Interviewer: The site's most distinctive residue is a phenylalanine on one of the target's helices, among leucine, tyrosine and arginine neighbours. The target is the sulfurtransferase complex subunit TusB from unclassified Nitrospirota, and the binder is a nanobody, numbered sequentially.

Target sequence: MRKVLYILSKGPAPLSDVLLPKEASPGKDISFLLIQDAVSLEQVPGAQTYALVDDVRARNVRTRFPTVSYRDMLRMIFDADAVIAL

Starting nanobody: QVQLVESGGGLVQAGGSLRLSCTASGRSISDYHMAWFRQAPGKEREFLATVLWKKGITYYMDSVKGRFTISRDKGKNTVYLQMDSLKPEDTAVYYCTAIDSSTFDFQYWGQGTQVTVSS

Structure prediction before any mutation:
């Protein structure tokens, strides 16, 4: 099982300009991490989506996604087989 | 029981370069993930870059990617942040941190070094 982490940093801009994976990709465990302005996103095409709590607080926004710390972010990066920053 | 001391900060004009150093005592930096943060006045501390233990993987936030480079010298027990193409918005106190290799807890922090970029 390959672990793939997508890190999204831009707000509700044209995600349509970026090919994002479909939720069910055989042989891959795909997660999304929302940081910076992306913590405002409401629609992400995956079941495993997290928002960086520091950025949520700094922007005074609400998120429907579970939040994670910098510790969790670094662990996710360390554990991933591939990290794709968008 | 690790003490981290940052140095190399100062005043530099926009477009210039600085190299920050973070020297550890007590334990080897090769036993930790190492990272740089910064804090501008009135703002929260911001993660910049990390070098991860064992894998040696580096990761950079987009705001500094291509301009900043994290590296280390195990012989000097020092981690560096090479900062190129500096902008006024890079003005901040810069901190290094040593992160537990298994728990990812931020265990030790330096006292910080001031970087000021004039326009």
């Amino acid at each position: 099982m390959r672990k793939v982490l997508y890190i999204l940093s831009k707000g509700p801009a044209p995600l349509s300009d970026v090919l994002l994976p479909k939720e069910a990709s055989p042989g891959k465990d795909i997660s999304f991490l929302l940081i910076q302005d992306a913590v405002s996103l409401e629609q992400v095409p995956g079941a495993q989506t997290y928002a960086l709590v520091d950025d949520v607080r700094a922007r005074n926004v609400r998120t429907r996604f579970p939040t994670v710390s910098y510790r969790d972010m670094l662990r996710m990066i360390f554990d991933a087989d591939a990290v794709i920053a968008l | 029981q690790v003490q981290l001391v940052e140095s190399g900060g100062g005043l530099v004009q926009a477009g210039g370069s600085l190299r920050l150093s973070c020297t550890a005592s007590g334990r080897s930096i090769s036993d930790y993930h190492m990272a740089w943060f910064r804090q501008a006045p009135g703002k929260e501390r911001e993660f910049l870059a990390t070098v991860l233990w064992k894998k040696g993987i580096t990761y950079y936030m987009d705001s500094v990617k291509g301009r900043f480079t994290i590296s280390r010298d195990k012989g000097k027990n020092t981690v560096y942040l090479q900062m190129d193409s500096l902008k006024p918005e890079d003005t901040a106190v810069y901190y290094c941190t040593a992160i537990d290799s298994s728990t990812f807890d931020f265990q030790y922090w330096g006292q910080g070094t001031q970087v000021t970029v004039s326009s």

How do they fit together?

Designer: Every structure and binding effect here is a prediction, with nothing measured. That phenylalanine, the target's F78, meets the binder's H33, L52, K55 and F104. The binder's framework and CDR3 share target Y70 and L74, and binder D105 forms a salt bridge with target R71. This design is our first baseline.

Interviewer: Is T103S with F104L, in the binder's CDR3, favourable for binding?

Designer: Strongly unfavourable, the predictions say. T103's backbone hydrogen-bonds to target R75, and F104 lies against target R71, L74, R75 and F78. Both replacements are smaller, but the mutant has no reliable placement, so what each costs is unclear.

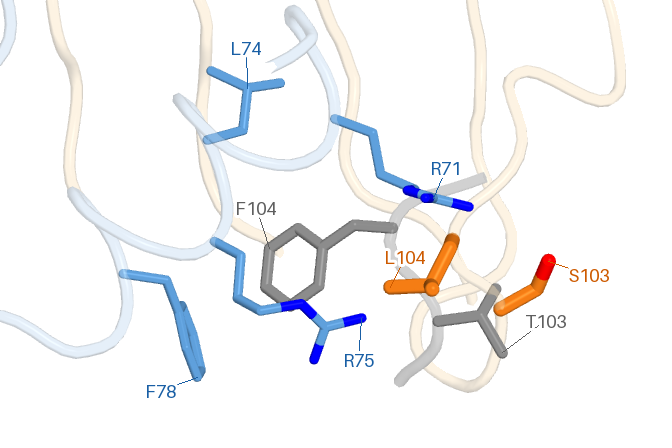
F104L and T103S laid onto the earlier pose, with old side chains gray, new ones orange, and target R71, L74, R75 and F78 blue. Throughout, dashed lines are the polar contacts of just the one model drawn; only those that persist from model to model count as bonds in the text.

Interviewer: Does the Y59T, Q107L mutant bind more tightly than the baseline?

Designer: Yes, it is predicted to, and it becomes the baseline. In CDR2, Y59 touches target I7 and I77, whereas threonine meets V83. In CDR3, Q107 has no lasting contact, but leucine reaches target Y70, R71 and L74, a plausible home for a nonpolar side chain. The binder also repositions, bringing its A35 and F37 onto target L74, so neither change gets sole credit.

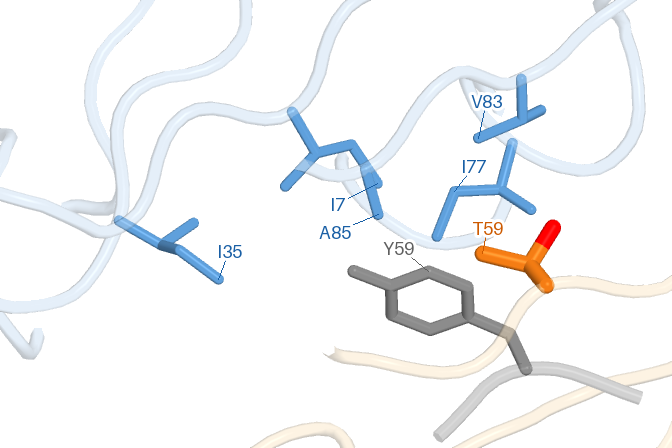
Y59T with target I7, I35, I77, V83 and A85.

Interviewer: How does H33Y with F104Q stack up against that baseline?

Designer: Far behind in predicted binding. Tyrosine keeps the CDR1 histidine's contact with target F78. Glutamine gives up F104's hold on F78 and only grazes R75, while binder A35 and F47 lose target L74. Either change could be disturbing the fit.

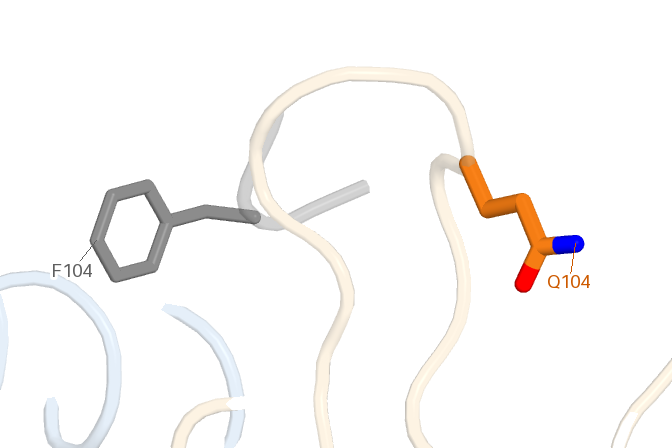
F104Q, with the old binder laid onto the new pose and no target residue near enough to draw.

Interviewer: Is binding diminished with T59V and F104D?

Designer: No, it is predicted to be about level, and the baseline stays. Valine, shaped like threonine, keeps target V83. Aspartate loses F78 and hardly reaches R75, but binder K55 gains hydrogen bonds to the target backbone at F78 and A80, which may compensate. So F104 is not indispensable.

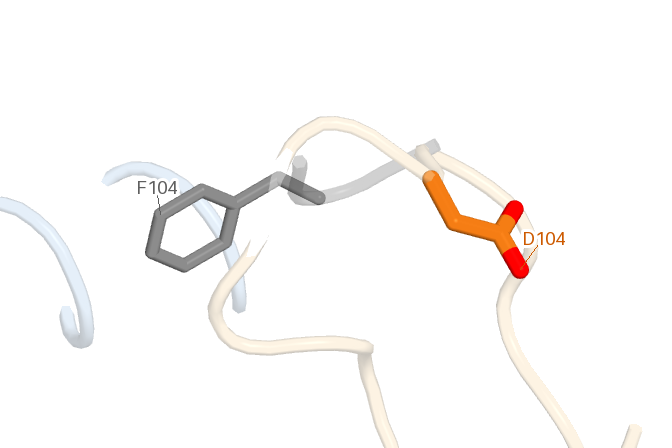
F104D, with the old binder laid onto the new pose and no target residue within drawing range.

Interviewer: Is H33I with F104Y favourable or unfavourable?

Designer: Very unfavourable, by prediction. Isoleucine still touches target F78. Tyrosine keeps R75 and hydrogen-bonds to R71 through its backbone, but leaves F78. Binder F37 and F47 lose target L74, and binder K55 loses its salt bridge with target D81. Keeping a ring at 104 isn't enough here.

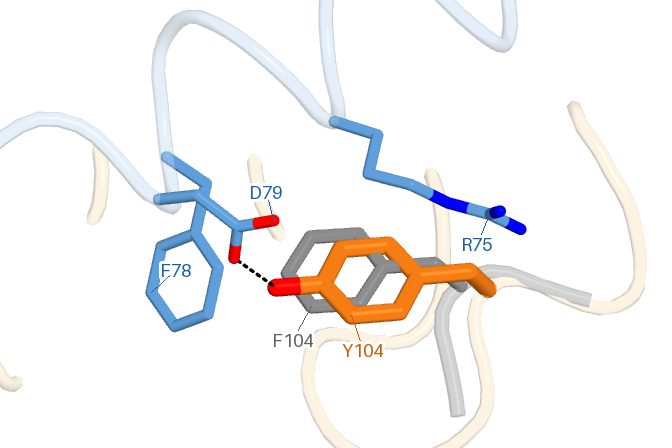
F104Y with target R75, F78 and D79.

Interviewer: Does the T50I, F104M mutant bind more tightly?

Designer: No, it is expected to bind much less tightly. Binder T50, in CDR2, and F104 both touch target F78. Isoleucine adds bulk and methionine trades a flat ring for a flexible chain, but no convincing complex emerges to show which matters.

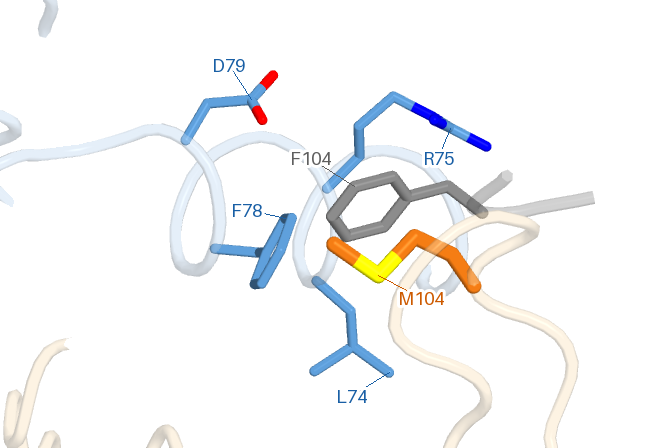
F104M with target L74, R75, F78 and D79.

Interviewer: Where does K55M with I57Y, in CDR2, stand against the baseline?

Designer: Far behind, as modelled. Methionine cannot make K55's salt bridge with target D81, and tyrosine is bulkier than I57, which just brushes target A80 and D81. Lost charge or crowding could be responsible, though the mutant's placement is too uncertain to tell.

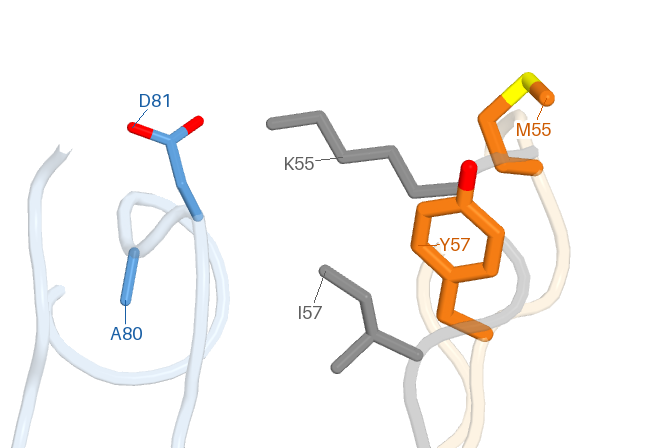
I57Y and K55M laid onto the earlier pose, with target A80 and D81.

Interviewer: Do I99Y and F104K diminish binding?

Designer: Yes, severely in the prediction. In CDR3, I99 rests against target R71 and F78, and F104 against R75 and F78. Tyrosine needs more room, and lysine brings positive charge toward arginines. Those are only possible causes, since the mutant finds no dependable pose.

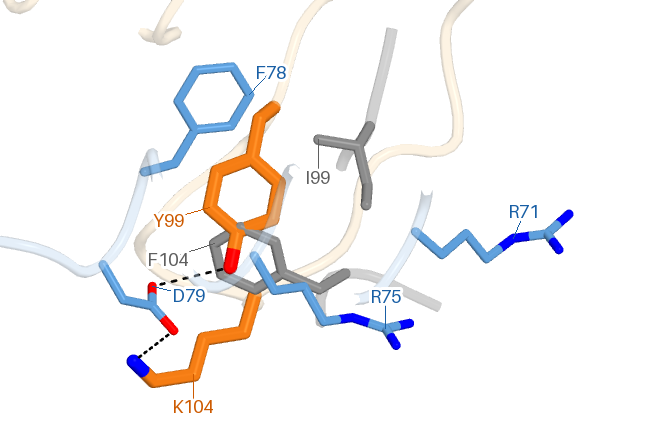
F104K and I99Y with target R71, R75, F78 and D79.

Interviewer: Are T50D and T59R favourable together?

Designer: They are predicted to be highly unfavourable. These binder threonines touch target F78 and V83 respectively. Charged groups may be costly to bury against such nonpolar partners, but the new contacts can't be modelled with confidence.

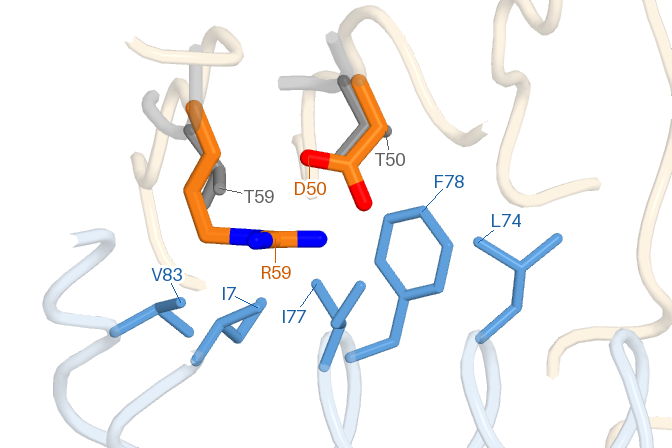
T59R and T50D laid onto the earlier pose, with target I7, L74, I77, F78 and V83.

Interviewer: Does I99V with D105S give tighter binding?

Designer: No, weaker binding is predicted. The shorter valine loses I99's contacts with target R71 and F78. D105 only skims R71 in this baseline, and serine makes a backbone hydrogen bond to it. That bond apparently doesn't repay the lost packing or negative charge.

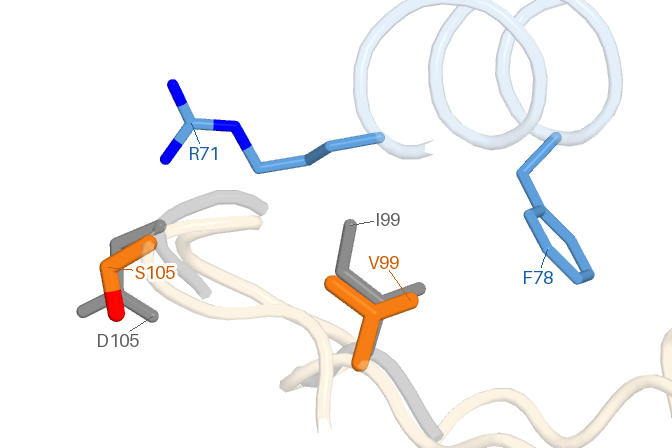
I99V and D105S with target R71 and F78.

Interviewer: How does I57G with S102R compare with the baseline?

Designer: It comes out ahead in predicted binding and is the new baseline. Glycine drops I57's faint contact with target A80 and D81. Neither serine nor arginine at CDR3 position 102 touches the target consistently, and binder A35 loses target L74. The contacts don't explain the gain.

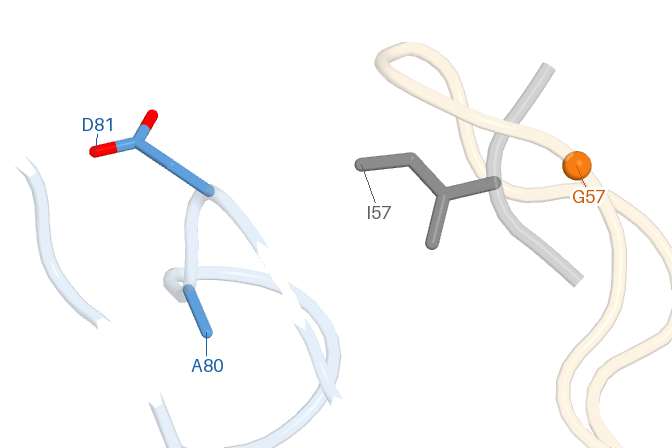
I57G with target A80 and D81.

Interviewer: Is binding diminished by T50I and L52R in CDR2?

Designer: Yes, the computed binding weakens. Isoleucine adds target L74 to threonine's F78 contact, and arginine lies against F78, which L52 only grazes. But the binder shifts: its F47 gains target Y70, while its F37, R45 and M61 lose target L74, Y70 and A85. More contact at the changed positions needn't improve the whole.

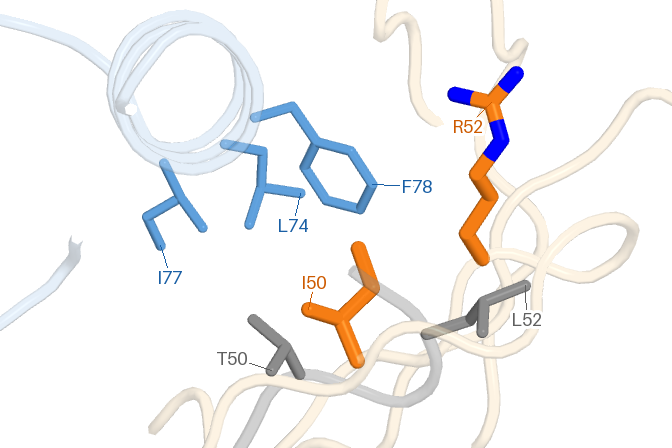
T50I and L52R with target L74, I77 and F78.

Interviewer: Is L52V with F106W favourable?

Designer: Unfavourable, according to the prediction. Valine skims target F78 as leucine does, and in CDR3 tryptophan skims target R71 as phenylalanine does. Binder I99 even gains F78, so the contacts offer no clear reason.

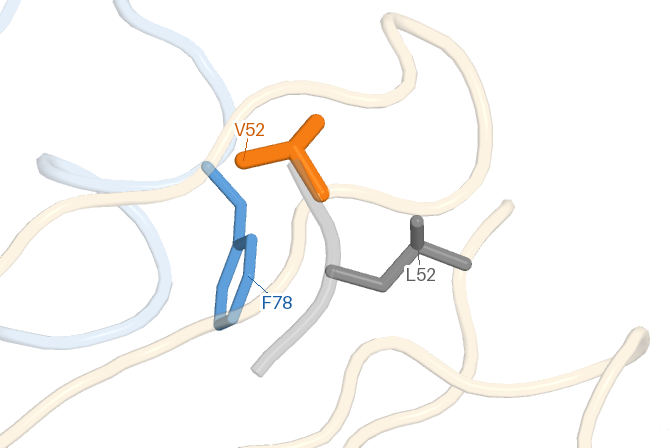
L52V with target F78.

Interviewer: Does the H33T, D105L mutant bind more tightly?

Designer: No, less tightly as modelled. Histidine's contact with target F78 gives way to threonine's faint touch on L74 and F78. Leucine loses the backbone hydrogen bond D105 now makes to target R71, and removes a negative charge near it. Binder F37 and F47 also leave target L74, which may contribute.

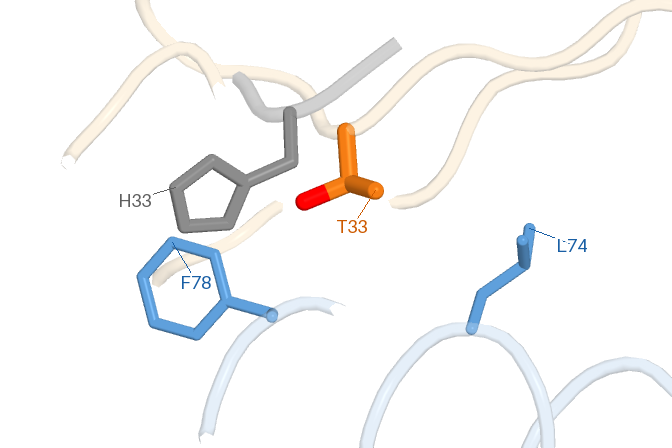
H33T with target L74 and F78.

Interviewer: How does T59Y with D100R stack up?

Designer: Far behind on predicted binding. The restored tyrosine spreads from target V83 to I7, I77 and A85, but binder F37, T50 and M61 lose target L74, F78 and A85. The ring may displace its neighbours. CDR3 position 100 has no stable contact either way, though reversing its charge could also matter.

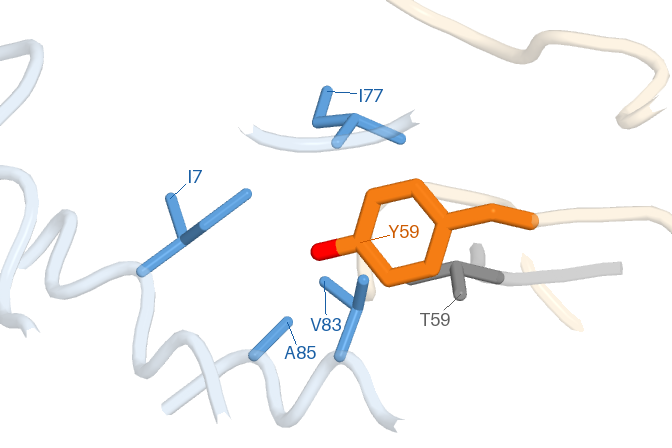
T59Y with target I7, I77, V83 and A85.

Interviewer: Do L52Y and L107I diminish binding?

Designer: Yes, they are expected to. Where leucine just grazes target F78, tyrosine contacts I77 and F78 and hydrogen-bonds to I77's backbone. At 107, isoleucine keeps target Y70 and L74 but loses R71. Its earlier branching may fit less well, or the tyrosine may carry a hidden cost.

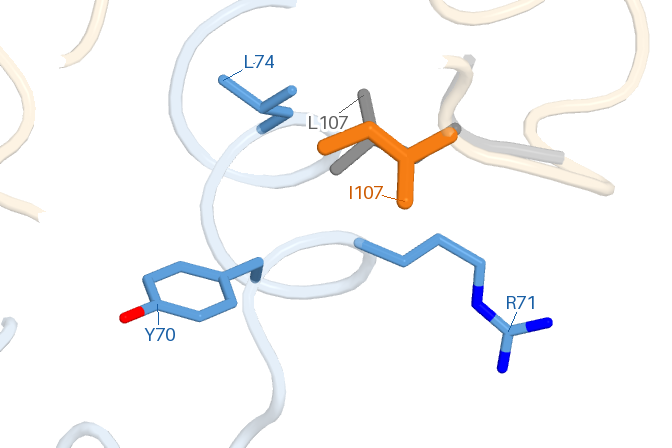
L107I with target Y70, R71 and L74.

Interviewer: Is L52D with S101P favourable or unfavourable?

Designer: Favourable in the prediction, so it becomes the baseline. Aspartate sits more fully against target F78 than leucine does. Position 101 stays out of regular contact, but proline may stiffen CDR3. The binder resettles, its F47 gaining target Y70 and its T50 gaining L74, while F37, R45 and M61 lose contacts. A similar exchange accompanies T50I with L52R, so that alone can't explain the gain.

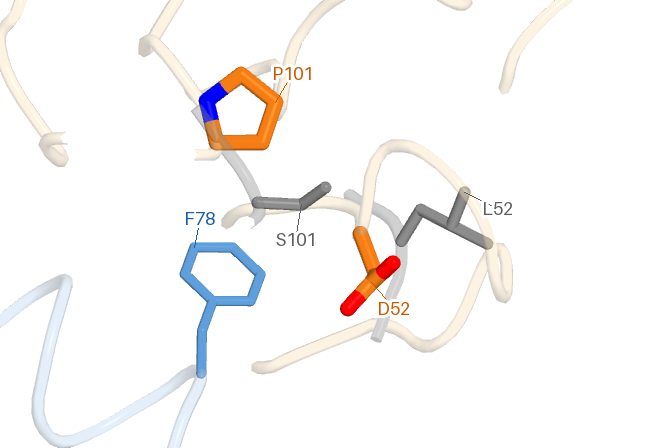
L52D and S101P with target F78.

Interviewer: Does H33E with I99V bind more tightly than this baseline?

Designer: No, far less tightly by prediction. Glutamate keeps target F78 but adds charge beside that nonpolar ring, and valine scarcely reaches target L74, which I99 now rests on. Binder F47 loses target Y70 and binder T50 loses L74, undoing the baseline's recent gains.

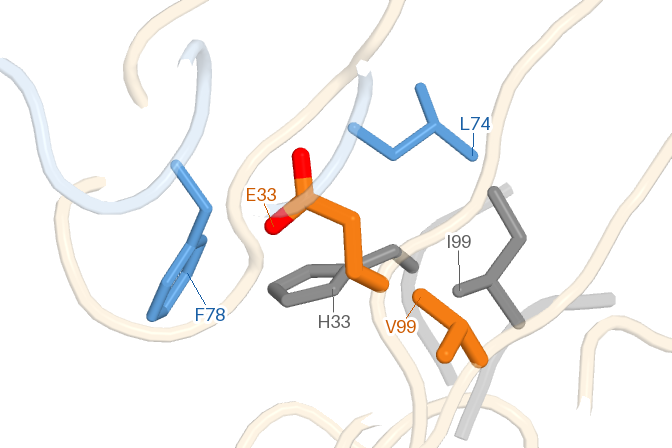
I99V and H33E with target L74 and F78.

Interviewer: Which design is best overall?

Designer: The baseline carrying L52D, I57G, Y59T, S101P, S102R and Q107L. It has a confidently modelled interface and far better predicted binding than the start.

Final nanobody: QVQLVESGGGLVQAGGSLRLSCTASGRSISDYHMAWFRQAPGKEREFLATVDWKKGGTTYMDSVKGRFTISRDKGKNTVYLQMDSLKPEDTAVYYCTAIDPRTFDFLYWGQGTQVTVSS

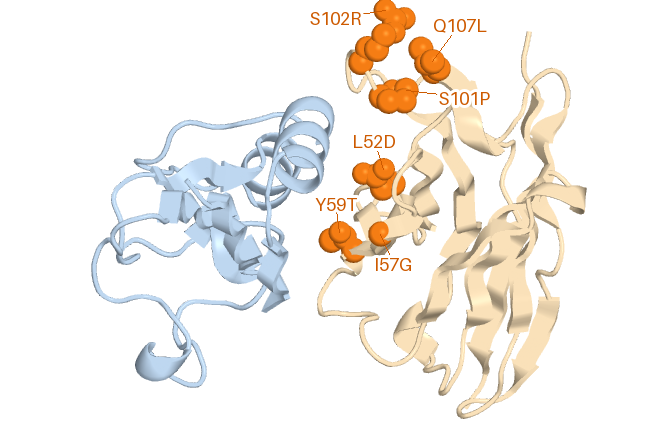
The final complex, with the target pale blue, the binder pale orange and side chains differing from the start as orange spheres.

Interviewer: What does this target want from a binder?

Designer: The predictions favour covering the target's Y70, L74, I77 and F78 with aromatic and aliphatic side chains: binder F37, F47, I99, F104 and F106, supported by H33 and a compact T50. At the edges they favour opposite charges, binder D105 with target R71 and binder D62 with target K10. Position 59 seems to suit a small branched residue facing target V83. Leucine at 107 arrives with a gain, though it isn't among the final contacts.

They argue against replacing H33 or I99, enlarging or charging position 50, and putting a large side chain at 59. Replacing F104 usually accompanies a steep predicted loss, the aspartate mutant being the exception. Because all these changes come in pairs, the predictions support the combinations more firmly than any single residue.